Side-chain replacements in a minibinder against Bet v 1-C

The target was the major pollen allergen Bet v 1-C from Betula pendula.

Target sequence: GVFNYESETTSVIPAARLFKAFILEGDTLIPKVAPQAISSVENIEGNGGPGTIKKITFPEGSPFKYVKERVDEVDHANFKYSYSMIEGGALGDTLEKICNEIKIVATPDGGSILKISNKYHTKGDQEMKAEHMKAIKEKGEALLRAVESYLLAHSDAYN

Starting binder sequence: MEVEERKASDKKRYLILKFENDNGYELVVVVTIYKGETGDERYAVSAFLLKDGNPDHPESKVIDYAFNIDEEEAIKRAEKALEVLKKA

A model of the two together, with the target as the first chain:
Amino acid sequence: GVFNYESETTSVIPAARLFKAFILEGDTLIPKVAPQAISSVENIEGNGGPGTIKKITFPEGSPFKYVKERVDEVDHANFKYSYSMIEGGALGDTLEKICNEIKIVATPDGGSILKISNKYHTKGDQEMKAEHMKAIKEKGEALLRAVESYLLAHSDAYN
Amino acid sequence: MEVEERKASDKKRYLILKFENDNGYELVVVVTIYKGETGDERYAVSAFLLKDGNPDHPESKVIDYAFNIDEEEAIKRAEKALEVLKKA
Repeated sequence: GVFNYESETTSVIPAARLFKAFILEGDTLIPKVAPQAISSVENIEGNGGPGTIKKITFPEGSPFKYVKERVDEVDHANFKYSYSMIEGGALGDTLEKICNEIKIVATPDGGSILKISNKYHTKGDQEMKAEHMKAIKEKGEALLRAVESYLLAHSDAYN
Repeated sequence: MEVEERKASDKKRYLILKFENDNGYELVVVVTIYKGETGDERYAVSAFLLKDGNPDHPESKVIDYAFNIDEEEAIKRAEKALEVLKKA
């Protein structure tokens, strides 16, 4: 089946700066600031645009060895990024793929709102378990907060 | 010791704490406050240990990171990071 989920979270970081660091430069920055969560990110096909396949390798001792993600859309004008988890990771035996979209919107106070959309494609008629969704979402939040903290600590980076 | 607090909005704020020791190490602790899934306040803590003020130095590293924690845990982690600096 297909299970749609939407959520929002906020950041003190301006939208353009957050999009640059978290999305555009995330492959380099995230392993640096969250090495306990992500060991490396490499393009195994493509150069970062739509159709690019990324292999994300997790640290030794992690429950998963890697996940492969496909870049679906990169919209610089609207700070929007779409990607799909297509192999490995938390997909396990029950998920065929997860299609994700992040849109970062500037707020009047100088920060931003991240609007997140997830589409979980389960194999066959299987249900999407709430605890499984929660684990996947918590990993994404962890990465966001690590990047946010780095940007706060290094005010001259990614401006 | 330098303490810096910034608010982006009424619902969100952060705190940057900077400490130095006599051996050329600096500790930067960043605490952020954000809205959790159920609307409650959640905390994230990152602790960066820097040699000679240089994040690219081989000895510079992330010594702690946590998210989705409460205030008491955030304070405890900041204190623990400071003990790491004292021994660096």

All structures and all statements about binding came from computed predictions, not from measurements.

1. The starting binder served as the first reference, and the first replacement was F to K at position 67, on strand 5. The phenylalanine had rested against the target's helical residues E138, E141, A142 and R145. The variant ranked far lower and could not be placed reliably on the target. Despite the nearby glutamates, a flexible, charged lysine was apparently a poor substitute for a flat ring lying along the helix.

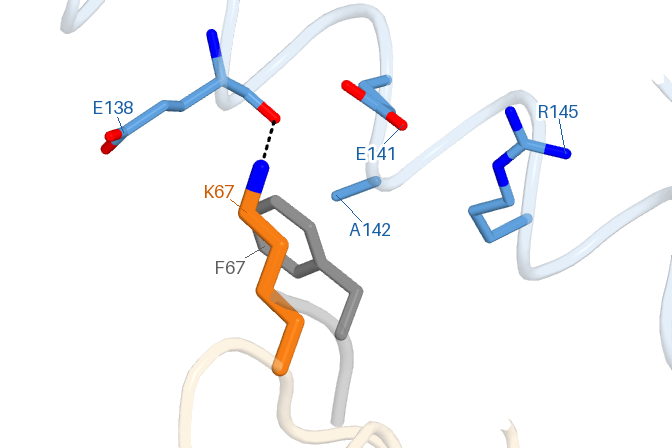
F to K at position 67, with the old side chain in gray, the new one in orange and target residues E138, E141, A142 and R145 in blue. Dashes in these pictures mark polar contacts in a single prediction; only those that persist from model to model count as bonds in the text.

2. This variant combined Y to Q at position 14, on strand 2, with Y to I at position 65, on strand 5. Y14 had touched target V12 and L152, while Y65 had met target Q36, A142 and A146 and hydrogen-bonded to the backbone of A142. Predicted binding was much weaker. No dependable pose emerged, plausibly because two broad aromatic surfaces were gone, although their contributions could not be separated.

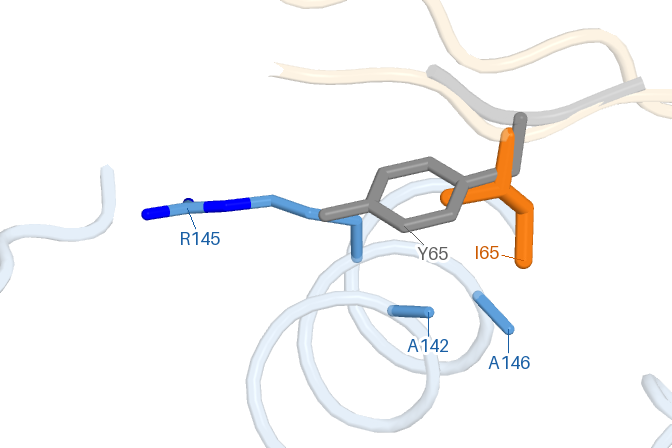
Y to I at position 65, with the old binder overlaid on the new pose near target A142, R145 and A146.

3. On strand 2, I to D at position 16 replaced a side chain that had leaned on target L152. The design fell far below the reference in rank, and its placement on the target became uncertain. Aspartate probably carried a heavy cost here, since a carboxylate beside leucine gives up water without gaining a polar partner.

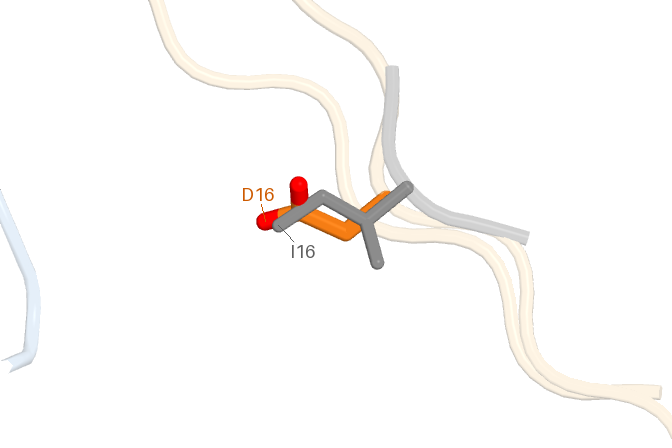
I to D at position 16, with the old binder overlaid on the new pose and no target residue near enough to draw.

4. Y to F at position 65 removed the hydroxyl from the ring that had contacted target Q36, A142 and A146 and bonded to the A142 backbone. The variant was predicted to bind far more tightly and became the reference. F65 sat against target A34, A142 and A146, and binder D10 and K12 gained hydrogen bonds to target T10, although a salt bridge from binder E37 to target K137 disappeared. The alanine-lined patch seemed to suit a wholly nonpolar ring, even at the cost of a hydrogen bond.

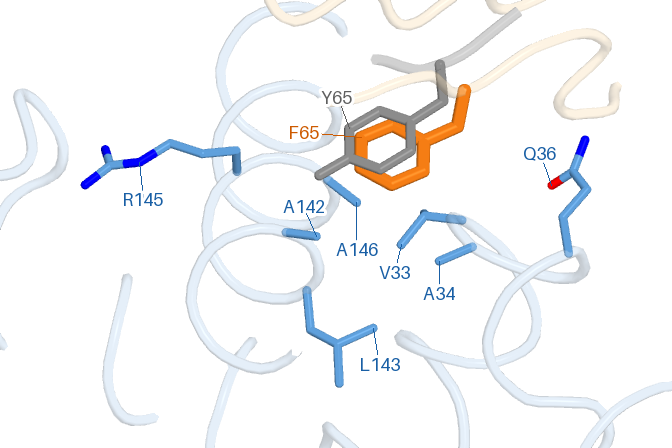
Y to F at position 65, among target residues including A34, Q36, A142 and A146.

5. V to P at position 28, on strand 3, was paired with F to E at position 67. V28 had contacted target A153, and F67 had covered target E141, A142 and R145. Together they ranked far lower. P28 still reached A153, and E67 formed a salt bridge with R145. Proline may have strained the strand, or the ion pair may have been poor compensation for the ring, particularly among the target's glutamates.

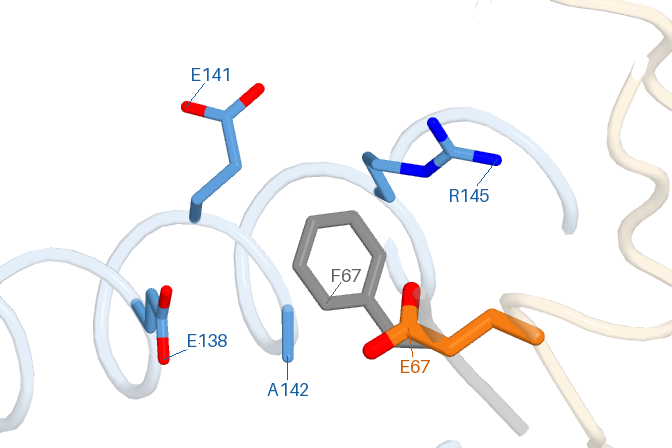
F to E at position 67, beside target E138, E141, A142 and R145.

6. F to M at position 65 exchanged the ring lying on target A34, A142 and A146 for a flexible, nonpolar chain. Much weaker binding was predicted. Methionine kept A34 and A146 and added contact with target Q36, including a backbone hydrogen bond, but lost A142. Hydrophobicity alone therefore appeared insufficient without the breadth and rigidity of the ring.

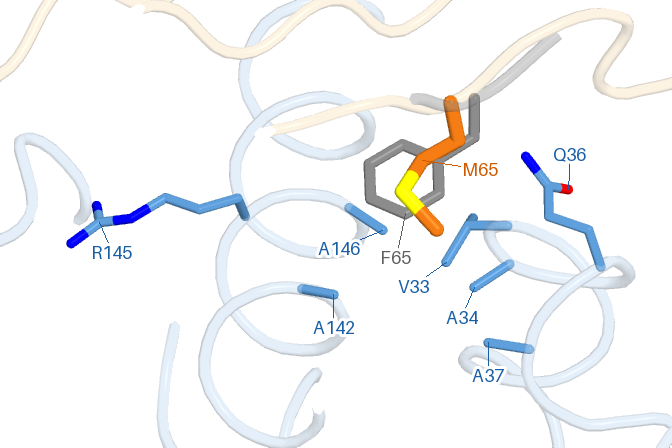
F to M at position 65, with target residues including A34, Q36, A142 and A146.

7. The next variant carried V to D at position 28 and, in a loop, P to H at position 55. The old residues had touched target A153 and H154, respectively. It probably ranked lower, though the result was uncertain. H55 maintained the contact with H154, whereas D28 only grazed A153. Putting a charge at a small nonpolar contact may have been unfavorable, but so may the loss of proline's stiffness in the loop.

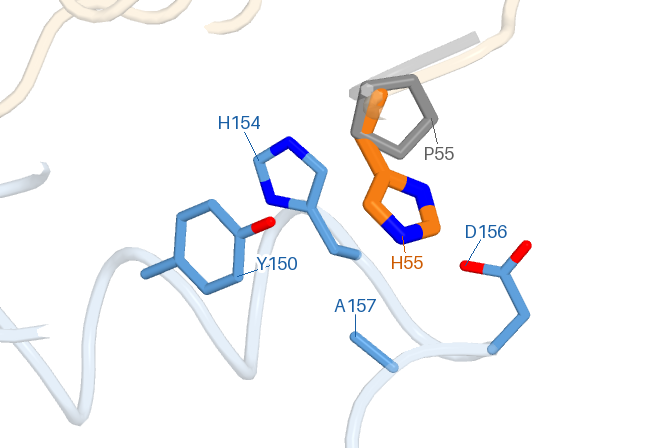
P to H at position 55, near target Y150, H154, D156 and A157.

8. S to T at position 46 added a methyl group on strand 4, where serine had only brushed target A146 and S149. The variant was predicted to bind far more weakly. Threonine pressed against S149 and hydrogen-bonded to it, but the binder shifted, bringing its K11 into a salt bridge with target D109. There may have been too little room for a branched residue so close to the helix.

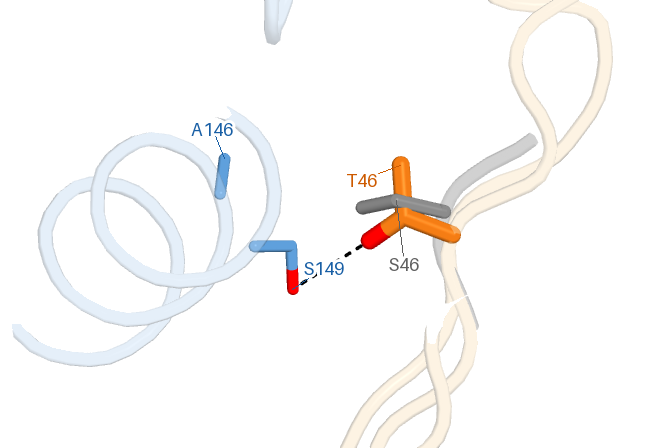
S to T at position 46, opposite target A146 and S149.

9. V to I at position 62 lengthened a strand 5 side chain that had rested on target V33. This replacement ranked far lower. Isoleucine retained V33 and also reached target P35, while the contacts of binder residues 8 to 12 rearranged. The extra bulk may have disturbed the seating of the sheet, although the local contacts showed no clear defect.

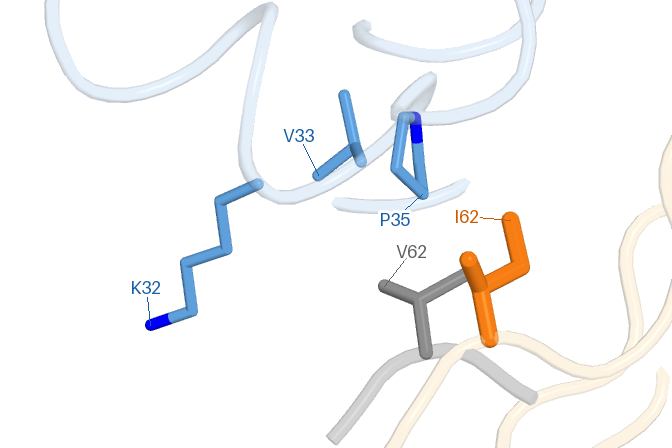
V to I at position 62, alongside target K32, V33 and P35.

10. Also on strand 5, N to K at position 68 altered a residue in marginal contact with target E138. The ranking was essentially unchanged, and the reference was retained. Lysine formed a salt bridge with E138 but also approached the positive charge of target K134, so attraction and repulsion may have canceled.

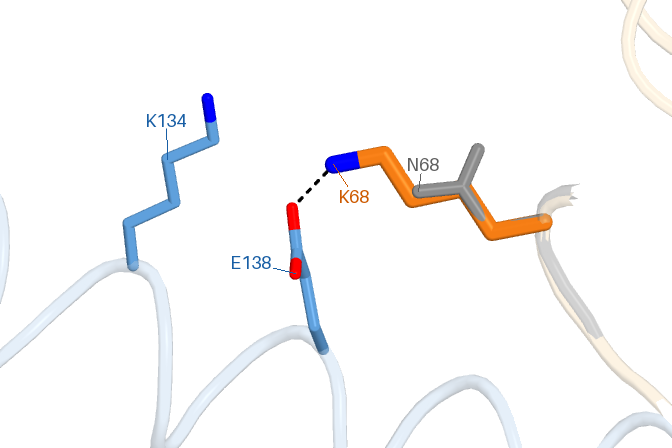
N to K at position 68, near target K134 and E138.

11. F to T at position 65 put a small, polar, branched residue where the ring had met target A34, A142 and A146. The design was predicted to bind much more weakly. Threonine touched only target Q36, presumably being too short to cover the alanines. As with methionine, the result suggested that this patch favored an aromatic ring.

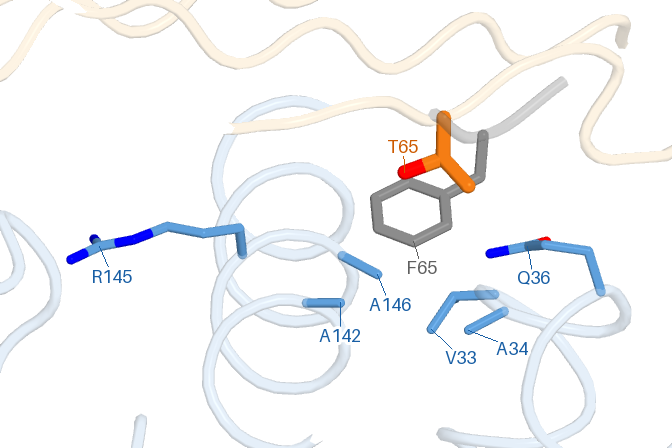
F to T at position 65, with target residues including A34, Q36, A142 and A146.

12. On strand 1, K to M at position 7 removed the charge from a residue that had scarcely reached target V12. It ranked far below the reference. Methionine made no persistent contact, and binder K12 traded its hydrogen bond to target T10 for contact with target V12 and a salt bridge with target D109. These changes did not readily explain so large a drop.

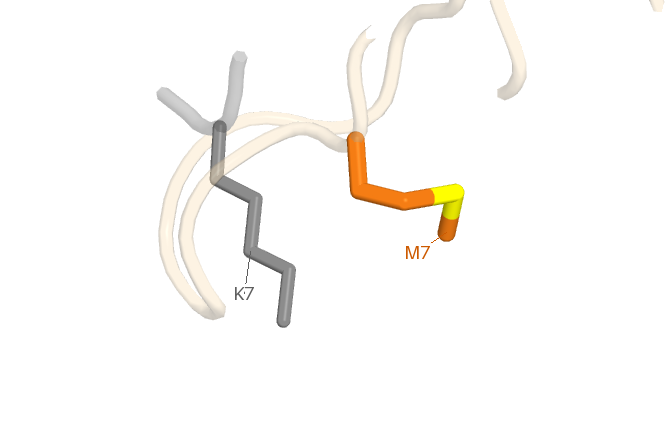
K to M at position 7, with the old binder overlaid on the new pose and no target residue close enough to show.

13. R to Y at position 6 replaced the neighboring strand 1 residue, which had lain against target L152. Predicted binding stayed about the same, and the replacement was not kept. Tyrosine found no stable partner, while binder S9 and K12 gained hydrogen bonds to target D109 and T9, respectively. The arginine contact seemed either dispensable or easily offset.

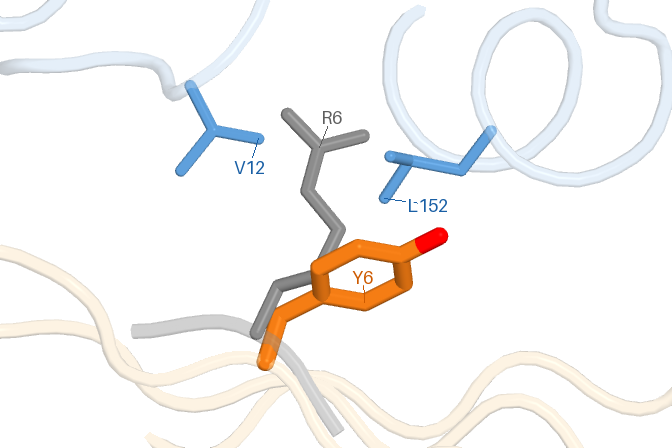
R to Y at position 6, with target V12 and L152.

14. F to H at position 67 placed a smaller, more polar ring where phenylalanine had covered target E141, A142 and R145. The variant ranked about level with the reference, which kept F67. Histidine lay against target E138, E141 and A142 and hydrogen-bonded to the E138 backbone. Set beside the lysine and glutamate variants, this suggested that a flat ring mattered more here than strict hydrophobicity.

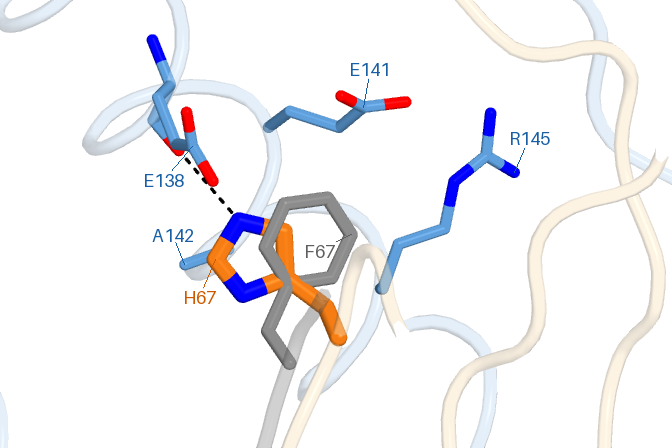
F to H at position 67, against target E138, E141, A142 and R145.

15. Y to E at position 34, on strand 3, came with I to L at position 63, on strand 5. Neither old residue had a lasting target contact in the reference. The pair ranked higher, and both were carried into the new reference. E34 lay near the like-charged target E141, L63 made no consistent contact, and binder V62 gained contact with target K32. The contacts offered no clear explanation, and neither replacement could be credited alone.

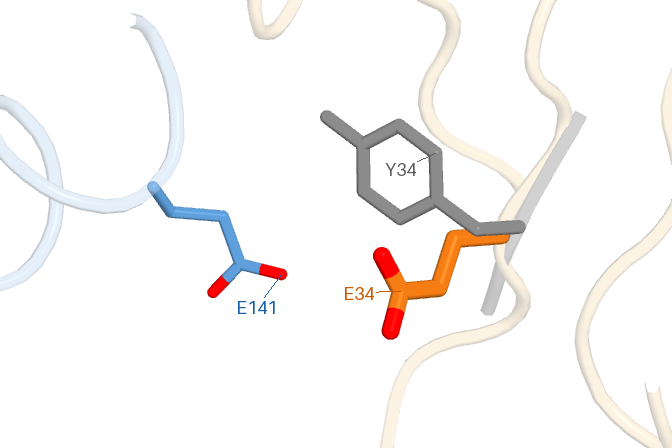
Y to E at position 34, near target E141.

16. Y to Q at position 14 was then made by itself. The tyrosine had contacted target V12, E148 and L152 and hydrogen-bonded to E148. This variant was predicted to bind more weakly. Glutamine preserved the hydrogen bond but none of the packing, which implied that the ring's coverage of the target was the valuable feature lost.

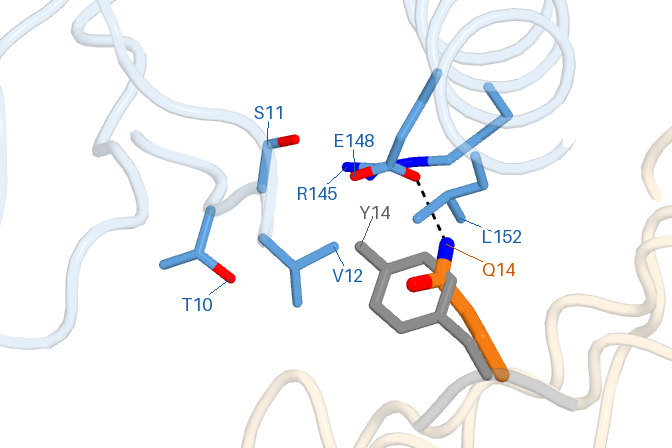
Y to Q at position 14, among target residues including V12, E148 and L152.

17. K to V at position 12 changed a strand 2 residue that had hydrogen-bonded to target T10 and lain against the similarly charged target R145. The variant ranked slightly higher and became the reference. Valine only skimmed target T9, T10 and R145, while binder A8 settled against target T10, S11 and V12. Relief of charge repulsion, perhaps helped by valine's preference for strands, may have narrowly outweighed the lost hydrogen bonds.

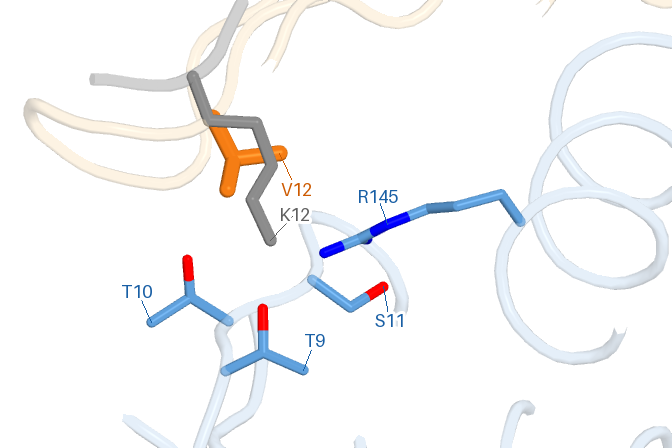
K to V at position 12, near target T9, T10, S11 and R145.

The best design overall was variant 17, which carried K to V at position 12, Y to E at position 34, I to L at position 63 and Y to F at position 65. It ranked far higher than the starting binder. Its interface was predicted with confidence, and in this model binder E34 formed a salt bridge with target R145.

Final binder sequence: MEVEERKASDKVRYLILKFENDNGYELVVVVTIEKGETGDERYAVSAFLLKDGNPDHPESKVLDFAFNIDEEEAIKRAEKALEVLKKA

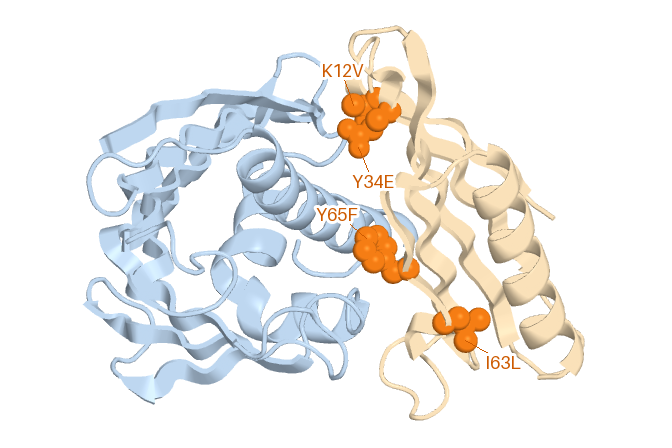
The final complex, with the target in pale blue, the binder in pale orange and side chains that differ from the start as orange spheres.

The predictions favored a binder that laid aromatic and aliphatic side chains along the target's helical surface from E138 to A153. Position 65 did best with phenylalanine against target A34, A142 and A146, where tyrosine, methionine and threonine all ranked far lower. Position 67 appeared to need a flat ring, either phenylalanine or histidine. Around target L152, tyrosine was preferred at position 14 and nonpolar isoleucine at position 16. Binder V30 and F48 also contacted the helix near target S149, but were never varied.

Close fit seemed as important as chemistry, with serine favored at position 46 and valine at position 62 over residues just one carbon larger. A neutral residue at position 12 was slightly preferred to lysine beside target R145, and lysine was best retained at position 7, for unclear reasons. The predictions argued against adding bulk at snug positions, placing charges on nonpolar contacts, and giving up an aromatic surface in exchange for a hydrogen bond or salt bridge.